User: The target is a SnoaL-like domain-containing protein from Bacillales: MTDATTKLSQEAEEVVKSFLLFMLEKDMDQWIELWDDNAVFEFPYAPQNYPSKIEGKPAIYNYIKDFPQKMDLFKFSVPHIHHAAASNHVIVEFECEGQVIATGLPYNQKYVSVIQIKDKKIIHYKDYWNPLVAIEAFGGSMESFLNRDHQFEN

The starting minibinder is: GFLDNLSPEKREEAEELIEALRADPSPDNIRAIAREVVELLPDPFDFRTVAFRIAEESTPAQARIFFQALLENGSPGRLFQLLNF

This is the structural model for those sequences.
Amino acid sequence: MTDATTKLSQEAEEVVKSFLLFMLEKDMDQWIELWDDNAVFEFPYAPQNYPSKIEGKPAIYNYIKDFPQKMDLFKFSVPHIHHAAASNHVIVEFECEGQVIATGLPYNQKYVSVIQIKDKKIIHYKDYWNPLVAIEAFGGSMESFLNRDHQFEN
Amino acid sequence: GFLDNLSPEKREEAEELIEALRADPSPDNIRAIAREVVELLPDPFDFRTVAFRIAEESTPAQARIFFQALLENGSPGRLFQLLNF
Repeated sequence: MTDATTKLSQEAEEVVKSFLLFMLEKDMDQWIELWDDNAVFEFPYAPQNYPSKIEGKPAIYNYIKDFPQKMDLFKFSVPHIHHAAASNHVIVEFECEGQVIATGLPYNQKYVSVIQIKDKKIIHYKDYWNPLVAIEAFGGSMESFLNRDHQFEN
Repeated sequence: GFLDNLSPEKREEAEELIEALRADPSPDNIRAIAREVVELLPDPFDFRTVAFRIAEESTPAQARIFFQALLENGSPGRLFQLLNF
């Protein structure tokens, strides 16, 4: 392993730890400083024909800055970080416990994030999360959702 | 505020929905308001902005009715417009 590979691994761990810390602290002003000016924030599980990418640091900030007023995160698990060989990518597995503030319902989510990091900045973040958990946090139910499918077929 | 990023026409529509909620916070009216939000606000940013502004005017019980109705009347992709992490 070269010194450059060790440095990239250390930088990725620092960025991931800071990302999670600033989310818990609700410090979106410091959180946005982890991102490159031309970064991409992506949601690969978004359905076809829905926007799945947010491009540029100002757009990412506008997207997330009100998150602490909408979601209350109580804790994150210790992240399990996997480094991709010969690249600036990391894959991170972690979980949160939290709630949707407006509904007061639990939001206990499990994440996989695929993140490209260069010079201690996020340049591309793919955010994978379970939409069924989110449906329940907003007051929906799996039972009601399944019955709606039969309704829509008619 | 949140509504400043909307066109003047959409801002006026959002304010009318907030006034309607204040005048009648019954479950049936909340569901009607949610249906209007889905129909009036096709743009993802506008939809999210107005939805959470209305939720701020709601109790937790009212917000549950409201968001459930948004998800029931909209396509499943609306979830990705409400939740950003």

Model: All structures and binding changes discussed here come from computational prediction, not from laboratory measurement.

User: Round 1 mutates the binder from F to Y at positions 67 and 80. What happens?

Model: Computed binding goes down sharply. Y67 keeps the old contacts with target T103 and F138. Y80 gains a hydrogen bond to target W129 but leaves P131, as does binder L79. The added hydroxyls may suit these largely nonpolar surfaces poorly.

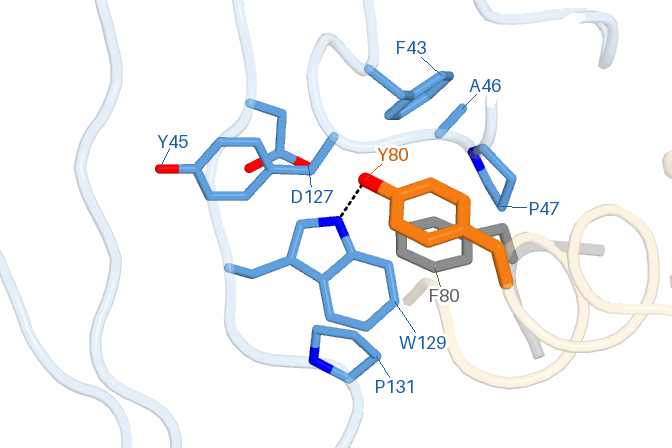
F to Y at position 80 near target Y45, W129 and P131, with the old side chain gray, the new orange and target residues blue. These views use one predicted model apiece and draw its polar contacts as dashes; only those that persist from model to model count as bonds in the text.

User: Round 2 tries S to T at position 75 and F to Q at position 80.

Model: The pair is expected to hurt. Loop position 75 loses its hydrogen bond to target Y50, and Q80 gives up target Y45, A46 and P131. A polar amide probably cannot replace the ring's packing.

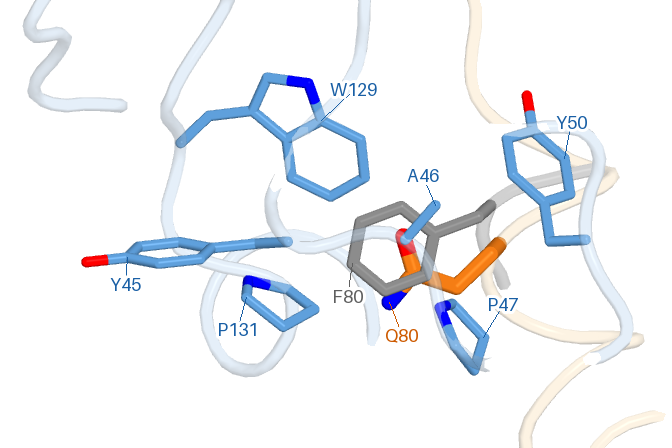
F to Q at position 80, with target P47 and W129.

User: What about round 3: R to W at position 48, F to A at 67 and Q to M at 68?

Model: It scores far below the reference, still the starting design. R48 donated a hydrogen bond to target Y63's backbone, and binder F67 lay against target T103 and F138. The variant cannot be placed reliably, so its contacts are unknown.

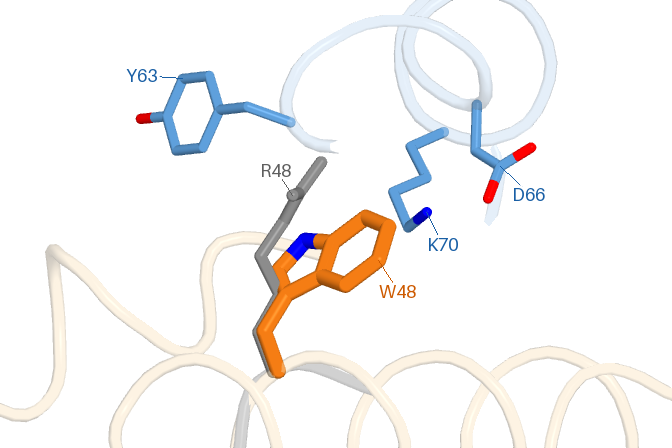
R to W at position 48, overlaid on the reference pose near target Y63, D66 and K70.

User: Round 4 brings L to I at position 71, G to L at 77 and Q to L at 81.

Model: The predicted effect is strongly negative. L71 grazed target I135, G77 sat near target P47, and Q81 rested on target Y50. Leucine might crowd position 77, but there is no dependable structure to check.

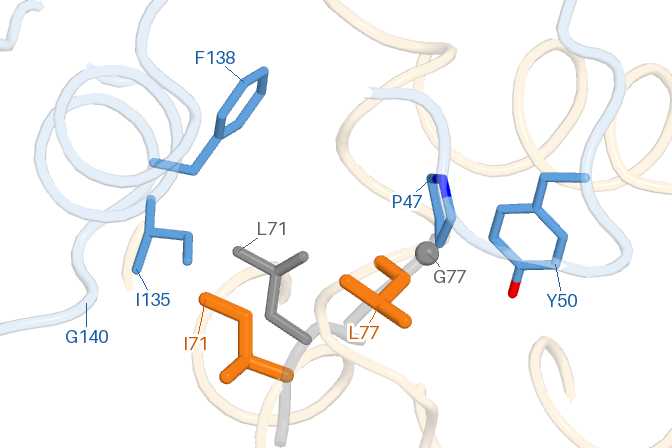
G to L at position 77 and L to I at 71, with target P47, Y50 and I135.

User: And round 5, A to L at position 55 and F to I at 85?

Model: Computed binding falls steeply, leaving the binder's placement uncertain. A55 only brushed target A102, whereas terminal F85 nestled among target F19, M23, F67 and Y111. Isoleucine may underfill that aromatic pocket, though neither mutation is isolated.

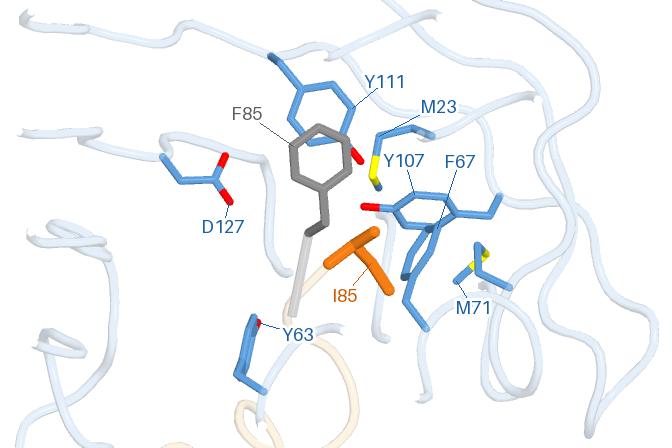
F to I at position 85, with target M23, F67 and Y111.

User: Round 6 combines F to N at position 52, R to Q at 64 and Q to F at 68.

Model: This scores far below the reference, with no trustworthy arrangement. Losing F52's packing against target K70 and F138, or R64's hydrogen bond to target T103, could contribute. Q68 made only glancing contact.

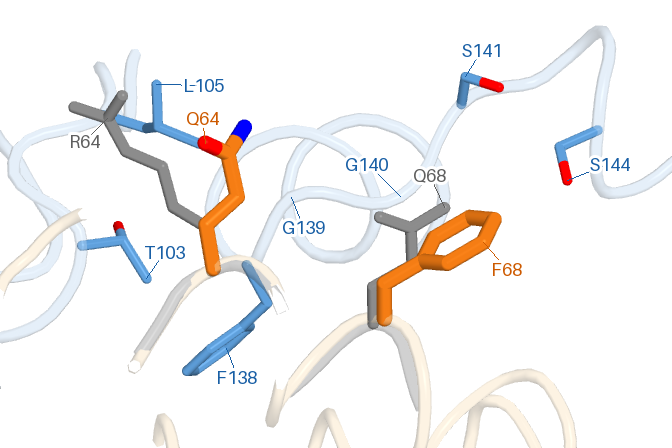
R to Q at position 64 and Q to F at 68, overlaid on the reference pose near target T103 and F138.

User: Round 7 has A to D at position 55 and Q to T at 68.

Model: These are expected to hurt badly. Both original residues hardly reached the target, and the new complex is too uncertain to read, so contacts do not explain the drop.

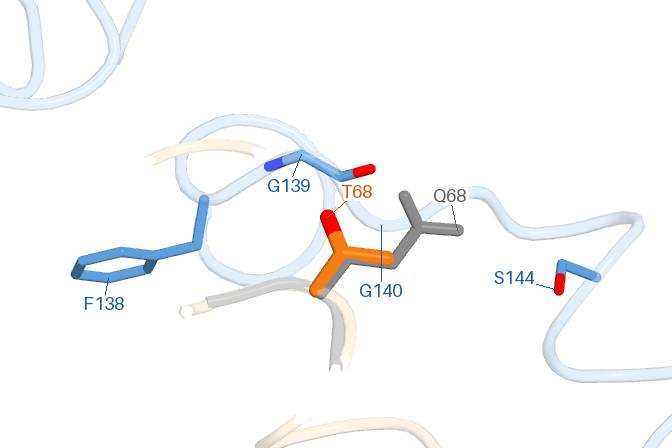
Q to T at position 68, overlaid on the reference pose near target G139 and G140.

User: How does round 8 fare, with S to L at position 58 and S to G at 75?

Model: Computed binding goes up, making this the reference. Neither new loop residue holds a steady contact, and the hydrogen bond to target Y50 disappears. The benefit may be indirect, as binder A63 and L79 gain target T103 and W129, respectively.

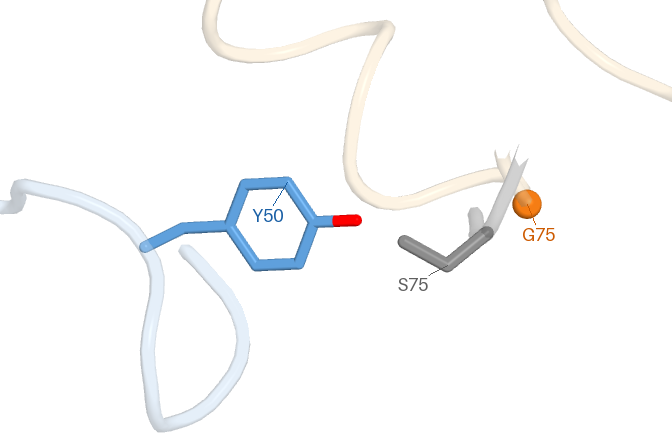
S to G at position 75, with target Y50.

User: Round 9 changes R to Y at position 64 and R to Q at 78.

Model: The predicted effect is negative. Y64 retains target L105 but lacks arginine's hydrogen bond to the T103 backbone, while Q78 leaves target Y50. The binder shifts, perhaps because those attachments are gone.

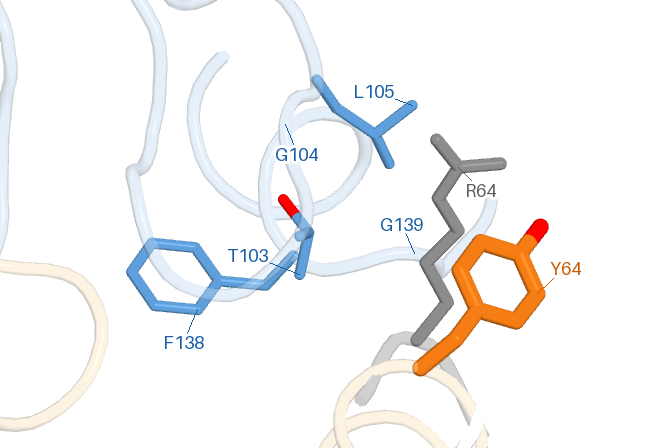
R to Y at position 64, with target T103, L105 and G139.

User: What follows from round 10, R to L at position 48 and G to V at 77?

Model: It scores far below the reference. L48 removes a positive charge beside target K70, and V77 meets target P47. However, binder R78 loses target Y50, and L79 loses target W129 and F138, suggesting that added bulk disturbs helix 5.

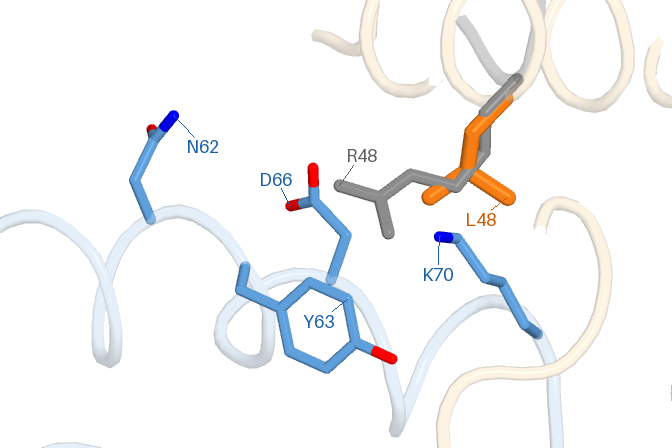
R to L at position 48, with target D66 and K70.

User: Round 11 makes F to M at position 45, F to Y at 67 and R to M at 78.

Model: Computed binding goes down. M45 skims target N62, and binder Y67 and M78 keep their predecessors' partners. The cost may lie elsewhere, with binder F52 losing target F138 and L79 losing target W129.

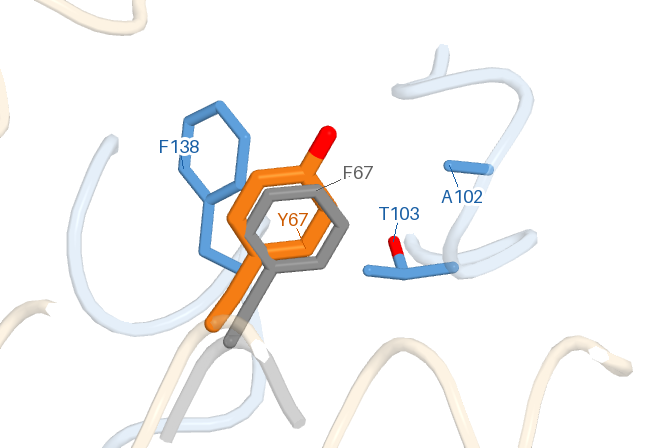
F to Y at position 67, with target T103 and F138.

User: Round 12 pairs F to Y at position 67 with L to F at 79.

Model: The predicted effect is strongly negative. Position 67 keeps its contacts, but F79 retains only target I135 and F138, losing W129, P131 and A134. The ring may fit this surface less well than leucine.

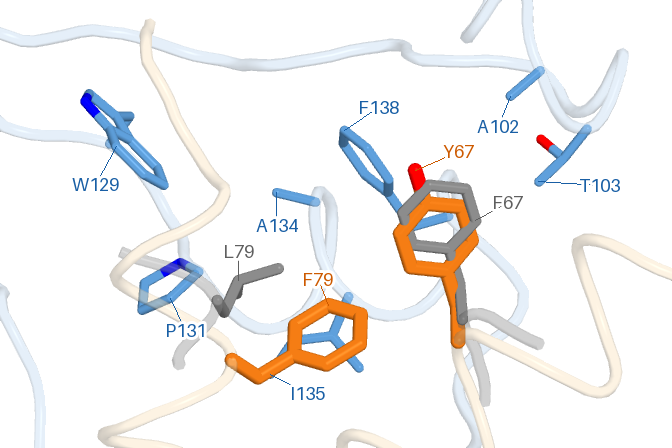
L to F at position 79 and F to Y at 67, with target T103, I135 and F138.

User: And round 13: F to I at position 52, R to T at 64 and Q to R at 68?

Model: Computed binding drops a long way. The binder docks differently: I52 trades target K70 and F138 for H82, E93 and V112, while T64 hydrogen-bonds to target K126 and Y128, and R68 to target P44. These contacts apparently cannot replace the originals.

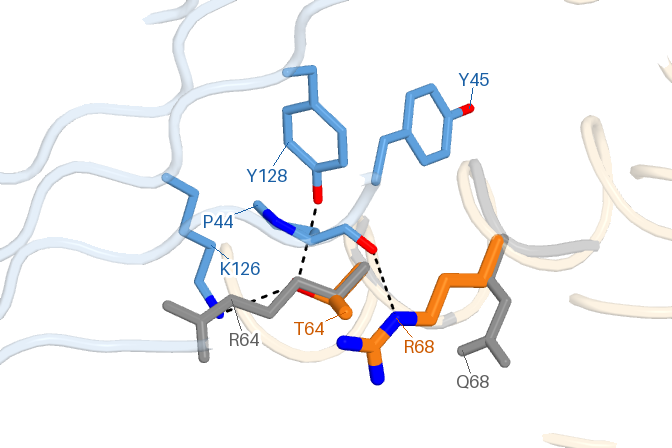
R to T at position 64 and Q to R at 68 near target P44, K126 and Y128, with the old binder overlaid on the new pose.

User: Round 14 tries F to Y at position 45 and P to T at 60.

Model: It scores about level with the reference, which stays. Position 45 still lacks a steady partner, and T60 touches target T103 as proline did.

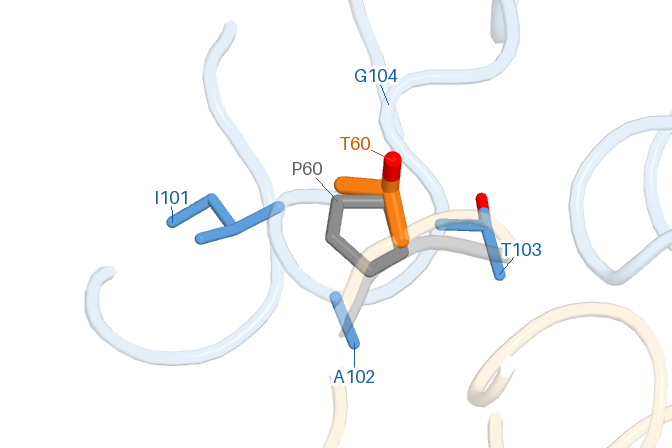
P to T at position 60, with target A102 and T103.

User: What of round 15, L to F at position 41 and R to S at 48?

Model: The pair is expected to help and becomes the reference. Loop position 41 has no lasting contact before or after. In helix 3, S48 replaces likely repulsion from target K70 with a hydrogen bond, a plausible contribution, though not tested alone.

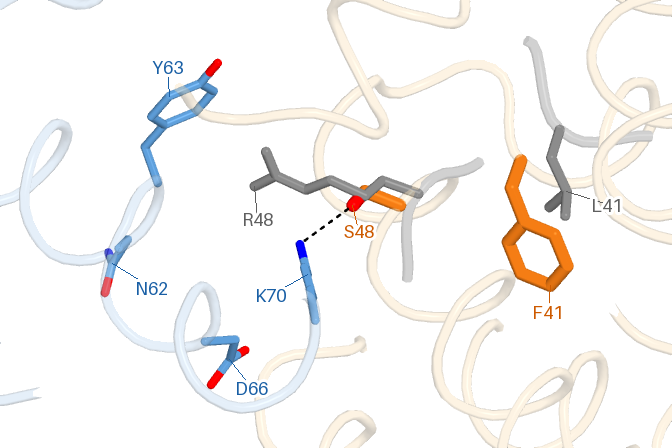
R to S at position 48 and L to F at 41, with target D66 and K70.

User: Round 16 introduces R to M at position 64 and F to I at both 80 and 85.

Model: Computed binding goes far down. M64 loses the hydrogen bond to target T103, and I80 trades target Y45 and A46 for other neighbors. I85 keeps only target M23 and F67, losing its backbone hydrogen bonds to Y107 and Y111. The pocket again seems underfilled.

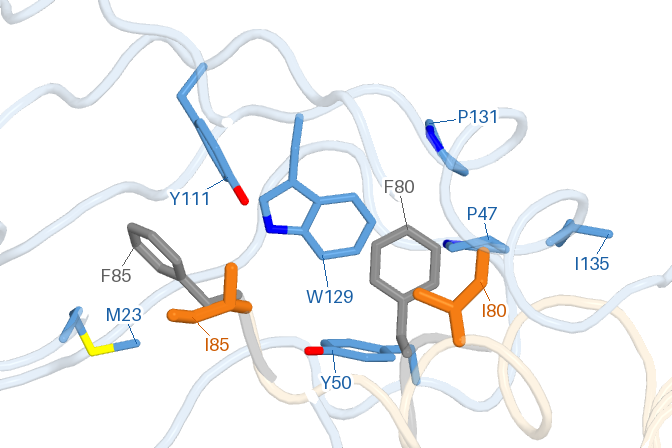
F to I at positions 85 and 80, with target M23, Y111 and W129.

User: Round 17 has T to D at position 49, P to T at 60 and G to T at 75.

Model: This scores above the reference and replaces it. The mutated residues explain little: D49 now lies near like-charged target D66, T60 keeps target T103, and T75 grazes target R148. A shift of the binder may matter more, bringing its P44 onto target Y50 and letting Q68 hydrogen-bond to target G139's backbone.

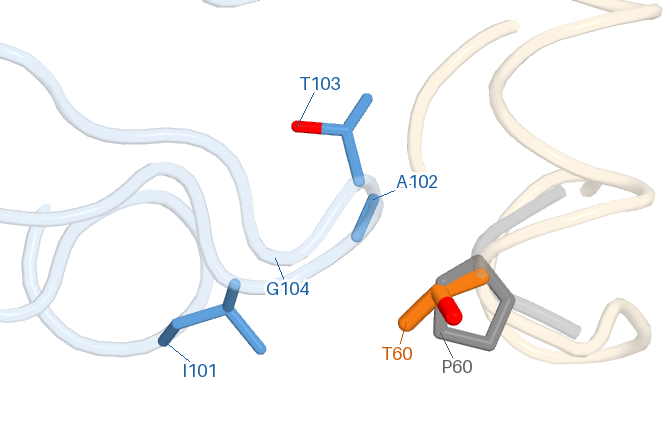
P to T at position 60, with target I101 through G104.

User: Which design is best overall?

Model: The one carrying the mutations of rounds 8, 15 and 17 scores far above the start, with a confidently predicted interface: GFLDNLSPEKREEAEELIEALRADPSPDNIRAIAREVVELFPDPFDFSDVAFRIAEELTTAQARIFFQALLENGTPGRLFQLLNF

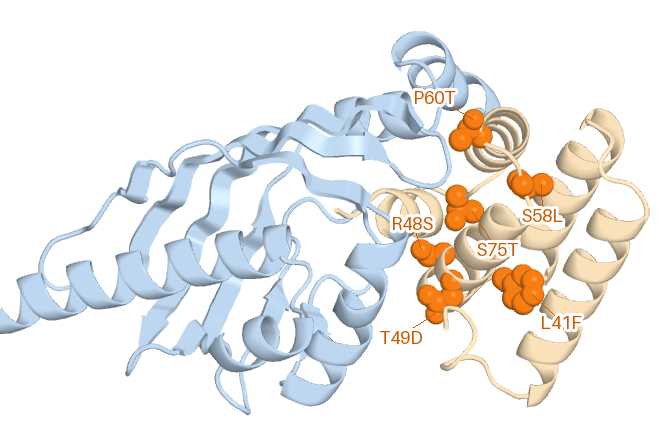
The final complex, with the target pale blue, the binder pale orange and side chains that differ from the start as orange spheres.

User: What does this target want from a binder?

Model: The predictions favor hydrophobic anchors near the binder's C-terminus: phenylalanine at 80 against target Y45, P47 and W129, leucine at 83 against target A134 and F138, and phenylalanine at 85 against target F67 and M71, its backbone hydrogen-bonded to Y107 and Y111. Binder F52 and F67 add aromatic packing around target F138.

Polar side chains complete the interface, with hydrogen bonds from arginine at 64 to target T103, glutamines at 68 and 81 to target G139 and Y50, and asparagine at 84 to target Y63 and W129. A small, uncharged residue at 48 appears to suit the neighborhood of target K70.

The predictions disfavor replacing binder F80, F85 or R64, enlarging G77 or L79, and placing tyrosine at 67. Because mutations always came in groups, each of these preferences remains an inference.